User: The target is a PE domain-containing protein from Acidobacteriaceae, possibly just one domain of it: MSREINITVGSDTAATQLRQDFDELIARVNGDMMFQSIQADDPVSVEAAVTNAERSIDAHLREFTENGALQSLAGEIKQQFRESIEAQAKAAAQYAR

The starting binder is a nanobody: QVQLVESGGGLVQAGGSLRLSCGASGTSSSINGAGWYRQASGKQRELVASIDSNGNTDYADSVKGRFTISRDNAKNTVYLQMNSLKPEDTAVYYCKALLQSGFDFRFYWGQGTQVTVSS

Structure prediction before any mutation:
Amino acid sequence: MSREINITVGSDTAATQLRQDFDELIARVNGDMMFQSIQADDPVSVEAAVTNAERSIDAHLREFTENGALQSLAGEIKQQFRESIEAQAKAAAQYAR
Amino acid sequence: QVQLVESGGGLVQAGGSLRLSCGASGTSSSINGAGWYRQASGKQRELVASIDSNGNTDYADSVKGRFTISRDNAKNTVYLQMNSLKPEDTAVYYCKALLQSGFDFRFYWGQGTQVTVSS
Repeated sequence: MSREINITVGSDTAATQLRQDFDELIARVNGDMMFQSIQADDPVSVEAAVTNAERSIDAHLREFTENGALQSLAGEIKQQFRESIEAQAKAAAQYAR
Repeated sequence: QVQLVESGGGLVQAGGSLRLSCGASGTSSSINGAGWYRQASGKQRELVASIDSNGNTDYADSVKGRFTISRDNAKNTVYLQMNSLKPEDTAVYYCKALLQSGFDFRFYWGQGTQVTVSS
């Protein structure tokens, strides 16, 4: 008797699906964000870019409704995009000064 | 230390061509999506071209038909082919990329490469 796959059924498949769906979500949101103009010294402009990223995340998450693990990462994903946008704005403002 | 490294800039006469490269170093993270930006002296940085992880591209109107963004995933590198260069294209060109490893991702900027187009 041969045992070629020793996995916890669903767990390995779920982990693979989570990684694939996460990568696709990030790519779609990143694509939306590439065209945003940010006035680095204007906090309203920076917050608007963050809001737009959060909207893009929520919109694209609707395409992954069966992936509960991905849905549960929404807050972390939003936080990472916020930190990246704020760092980008801070660097640009420092340079422009 | 993770860095994006631009290369290929320089001085070229109007009508000429240059090819810019942007590679990630100091990391095993892959480029998810990337863009080329430029900043002329005294002006704000503007997006010139972008490419997503699926290879879809977009361009600023001022460079459509003259510039082509591309990627080589095996080399973890993004390129900007610039043809029919004009003096107005003179700027520092920056690469921006989202680098990703598993569930970790972060934007990085390169330090820039100067492109000077003389009449």

Where do they meet?

Reply: Mostly on the target's helices, along L18 to F35 and I77 to Q88. The binder's CDR3 supplies most contacts, while its CDR2 and framework reach the target's M34 and F35. Numbering is sequential along each chain. All structures and effects here come from computational predictions of the interface, not from measurement.

User: Call the best design so far the template. What does N32H in the binder do to binding?

Reply: It is predicted to impair binding greatly. N32, in CDR1, rests against the target's A27, and with histidine there is no reliable pose. The ring may be too bulky for that spot.

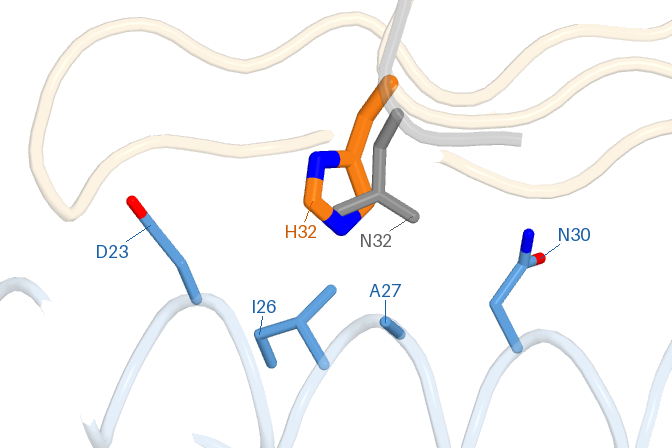
N32H near the target's D23, I26, A27 and N30, with the old side chain gray, the new one orange and target residues blue. Only one of the repeated predictions is pictured each time, with dashes for its possible hydrogen bonds; a bond that most other predictions lack is treated as absent in the text.

User: Is G33T+G102Y an improvement over the template?

Reply: No, it is a big predicted step backward. G33 in CDR1 grazes the target's N30 and M34, and G102 in CDR3 grazes its R19, F22 and D23. The variant finds no convincing placement. Either added side chain could crowd the interface.

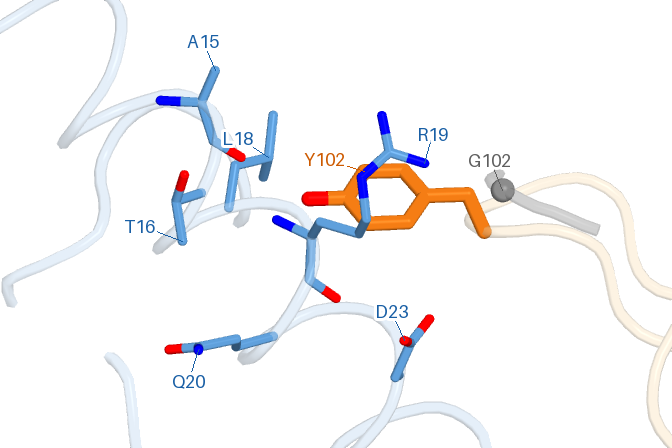
G102Y, overlaid on the template's pose, near the target's L18, R19 and D23.

User: Good or bad for binding: D52L+D58N?

Reply: Good, as modelled, and this becomes the template. Both sit in CDR2. D52 has no steady contact, whereas leucine packs against the target's G31, perhaps covering surface that glycine leaves exposed. N58 touches the target's F35 less than D58 does. The new packing may explain the gain, but neither substitution is tested alone.

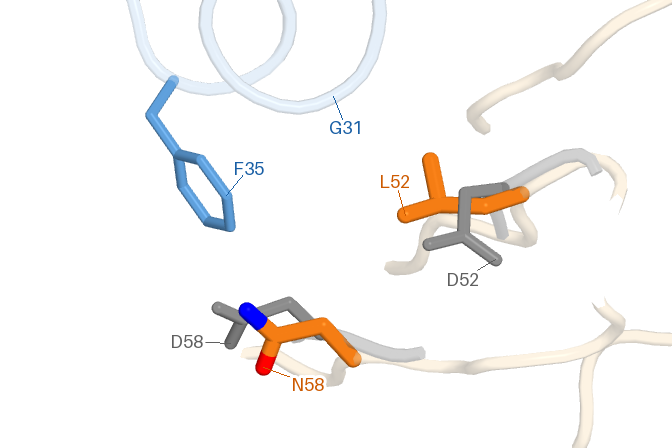
D52L+D58N with the target's G31 and F35.

User: Explain what G33D+R106G does.

Reply: It sharply weakens predicted binding, leaving no dependable pose. G33 gains a charge close to the target's N30 and M34. R106, in CDR3, only brushes the target's S84 and A87, but glycine there could loosen the loop.

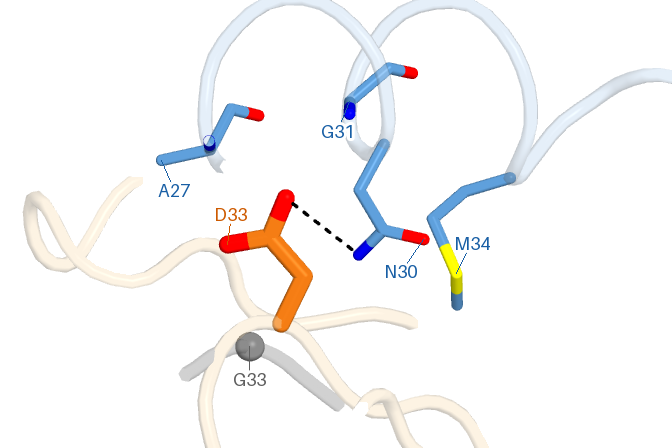
G33D near the target's A27, N30, G31 and M34.

User: Does F105L+F107N improve on the template?

Reply: No, it is expected to bind far worse. In CDR3, F105 lies against the target's F22, I26, I77, Q80 and F81, and F107 against its S84. Without both rings the binder has no clear placement, plausibly because too much hydrophobic surface is gone.

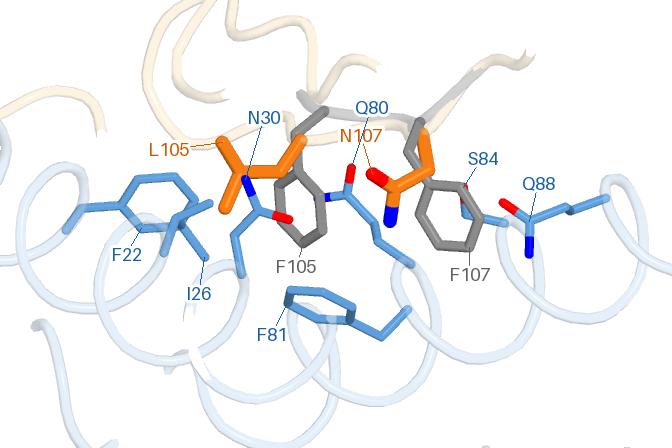
F105L+F107N, overlaid on the template's pose, with the target's F22, I26, F81 and S84.

User: Is Q100T+F107H good or bad?

Reply: Very bad, by prediction. Q100, in CDR3, hydrogen-bonds to the target's D23, while the shorter threonine merely skims its I26. H107 adds hydrogen bonds to the target's N30, S84 and Q88, yet the pair still loses, so extra polar contacts do not guarantee a gain.

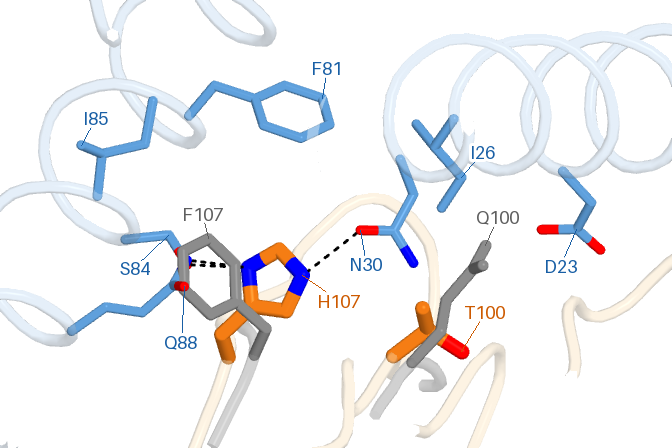
Q100T+F107H with the target's D23, I26, N30, S84 and Q88.

User: How does Q100Y+F105V affect binding?

Reply: Computed binding drops steeply. Y100 leans on the target's D23 without the hydrogen bond. V105 still reaches the target's F22, I26 and F81 but loses I77, suggesting that it underfills the patch. New hydrogen bonds elsewhere, to the target's R19 and Q80, do not compensate.

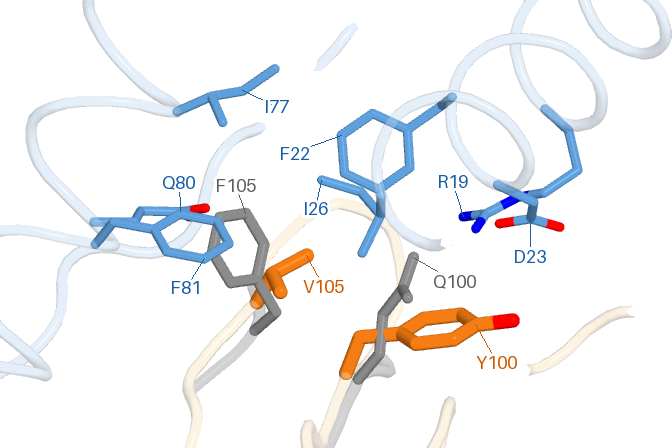
Q100Y+F105V with the target's F22, D23, I26, I77 and F81.

User: Is D104R better than the template?

Reply: Yes, it is a predicted improvement and is carried forward. D104, in CDR3, forms a salt bridge with the target's R3, near the N-terminus. Arginine gives that up, instead packing against the target's S2 and hydrogen-bonding to the backbone of R3. Its reach probably suits this loop, despite the like charges.

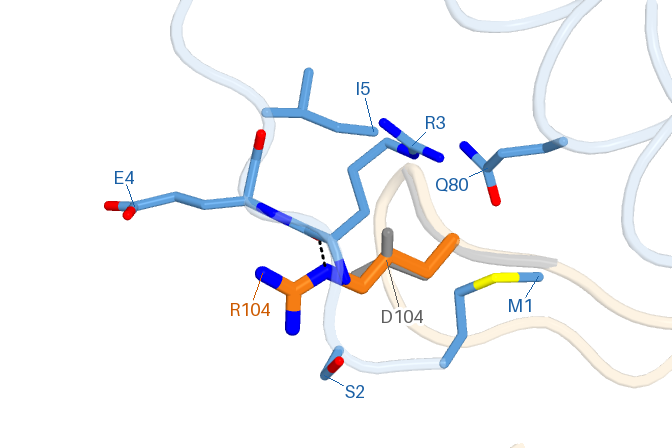
D104R with the target's S2, R3, E4 and I5.

User: Good or bad: Q100R+R106L?

Reply: Bad, by a wide computed margin. R100 replaces the hydrogen bond to the target's D23 with a salt bridge, and L106 settles against its S84. However, the binder's R104 loses its hydrogen bond and F105 loses the target's I77, so the loop may sit less well overall.

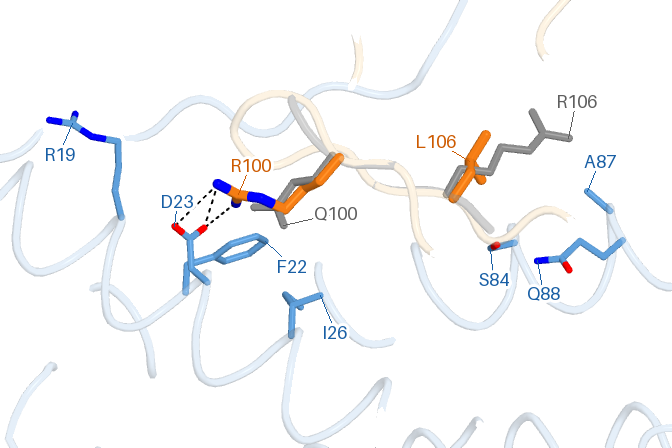
Q100R+R106L with the target's F22, D23 and S84.

User: What does K96Y+F103L do?

Reply: It badly impairs predicted binding, and the binder adopts a different pose. Both are CDR3 positions. K96 hardly meets the target's M33 and M34, while F103 packs against its I5, L18, R19 and F22. In the variant, Y96 contacts the target's E76 and L103 its Q88. Either losing an aromatic anchor or adding bulk at 96 could cause the move.

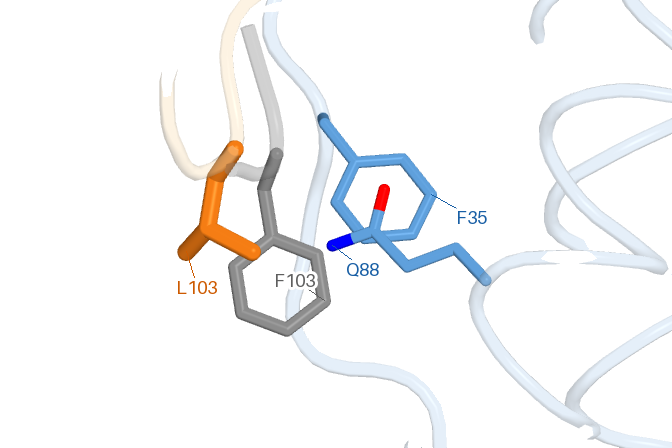
F103L with the target's F35 and Q88, the template overlaid on the variant's pose.

User: Is G33F an improvement?

Reply: No, it is modelled as much worse, with no trustworthy pose. Threonine and aspartate here also accompany a lost pose, but this substitution acts alone. The likely reason is that the target's N30 and M34 leave little room for a side chain.

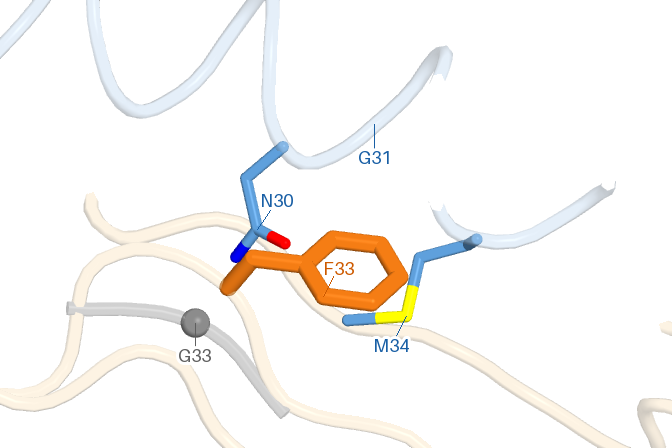
G33F, overlaid on the template's pose, near the target's N30, G31 and M34.

User: Is L98Q good or bad for binding?

Reply: Very bad, in the prediction. L98, in CDR3, packs against the target's I26 and N30. Glutamine hydrogen-bonds to N30 but gives up that packing, and the binder's Y37, F103 and F107 each lose a contact. This spot appears to need a nonpolar side chain.

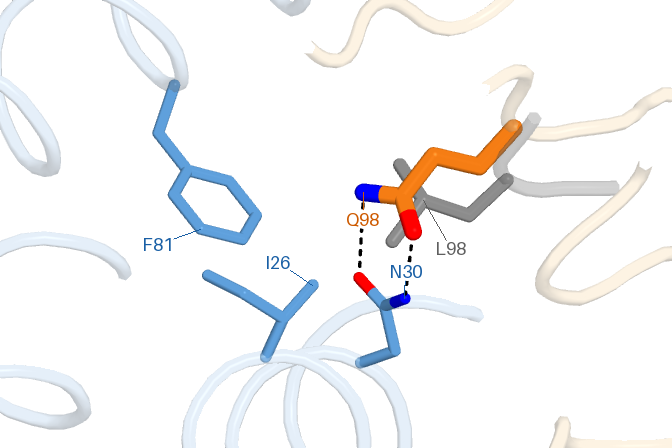
L98Q with the target's I26, N30 and F81.

User: Explain the effect of N32D+F105Y.

Reply: Expected binding falls sharply, and no pose is well supported. N32D puts a negative charge near the target's D23, while F105Y brings a hydroxyl to its largely hydrophobic patch of F22, I26, I77 and F81. Either could be responsible.

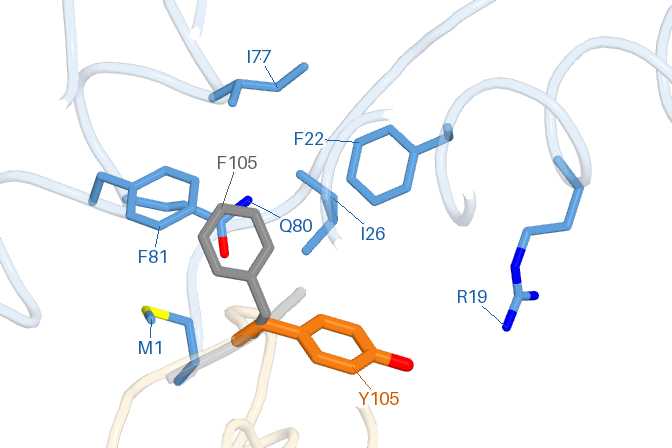
F105Y, overlaid on the template's pose, with the target's F22, I26, I77 and F81.

User: Does Q100F+R104S beat the template?

Reply: No, it is predicted to fall far behind. F100 lies against the target's F22, D23 and I26 but cannot hydrogen-bond to D23. S104 keeps the bond to the target's R3 backbone but no longer packs on S2. The binder's L98 also loses the target's N30. The cost cannot be assigned to one substitution.

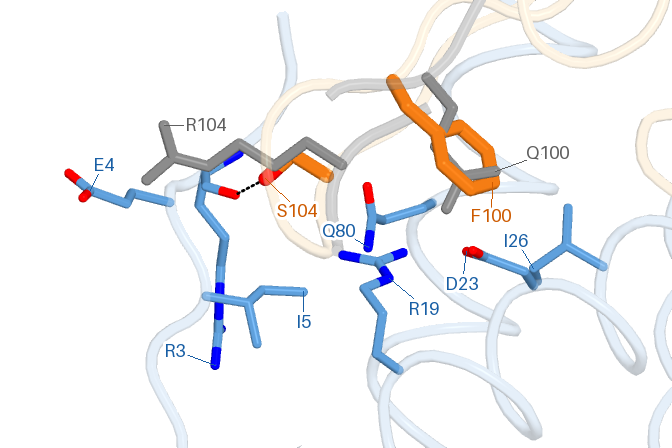
Q100F+R104S with the target's R3, D23 and I26.

User: Good or bad for binding: Q100N?

Reply: Bad, with a large predicted loss. Asparagine keeps the hydrogen bond to the target's D23 and adds packing on I26, but the binder's Y37 loses packing on the target's M34, and F107 its backbone bond to the target's Q88. The bond to D23 is evidently not enough: glutamine's length may let it form without displacing the rest of the binder.

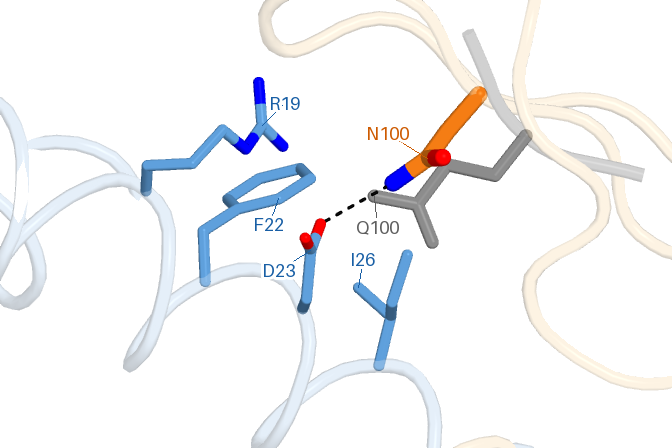
Q100N with the target's R19, F22, D23 and I26.

User: What does N58Y+G102V do to binding?

Reply: It enhances predicted binding and becomes the template. Y58 packs against the target's F35, as N58 does by this stage, but offers an aromatic face. V102 packs against the target's R19, which glycine only grazes. The binder's S50 and L98 also gain contact with the target's M34 and F81, respectively. Snugger packing probably helps, though the credit belongs to the pair.

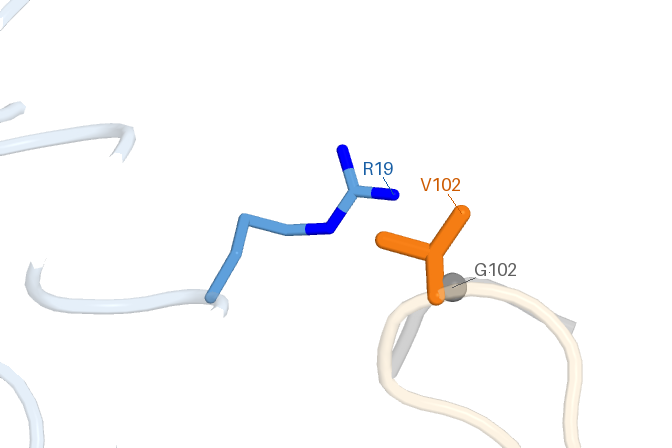
G102V beside the target's R19.

User: Which design is best overall?

Reply: That variant, which differs from the start by D52L+D58Y+G102V+D104R. It has a confidently modelled interface and is predicted to bind far better than the start. Its sequence is: QVQLVESGGGLVQAGGSLRLSCGASGTSSSINGAGWYRQASGKQRELVASILSNGNTYYADSVKGRFTISRDNAKNTVYLQMNSLKPEDTAVYYCKALLQSVFRFRFYWGQGTQVTVSS

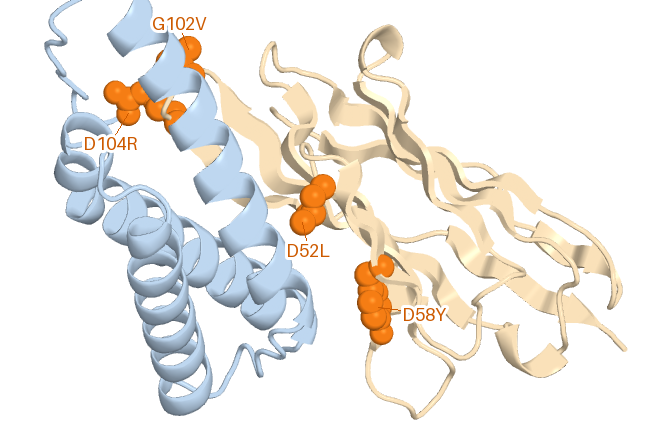
The final complex, with the target pale blue, the binder pale orange and side chains that differ from the start as orange spheres.

User: So what does this target want from a binder?

Reply: The predictions favor a hydrophobic CDR3 core. The binder's L98, F103, F105 and F107 cover the target's L18, F22, I26, I77 and F81, with backbone hydrogen bonds to its Q80, S84 and Q88. Keep leucine at 98 and preferably all three phenylalanines, although these are only replaced alongside other substitutions. Glutamine at 100 suits the target's D23, and arginine at 104 suits its N-terminal loop.

Around that core, the predictions favor added packing, with evidence from paired substitutions: leucine at 52 against the target's N30 and G31, tyrosine at 58 against its F35, and valine at 102 against its R19. The framework's Y37 and L47 hold the target's M34, and W109 meets its Q88.

They disfavor a bulkier residue at binder position 32, a side chain at 33, polarity at 98, and replacing Q100, even with asparagine. Above all, avoid buying a hydrogen bond or salt bridge at the expense of the core's packing.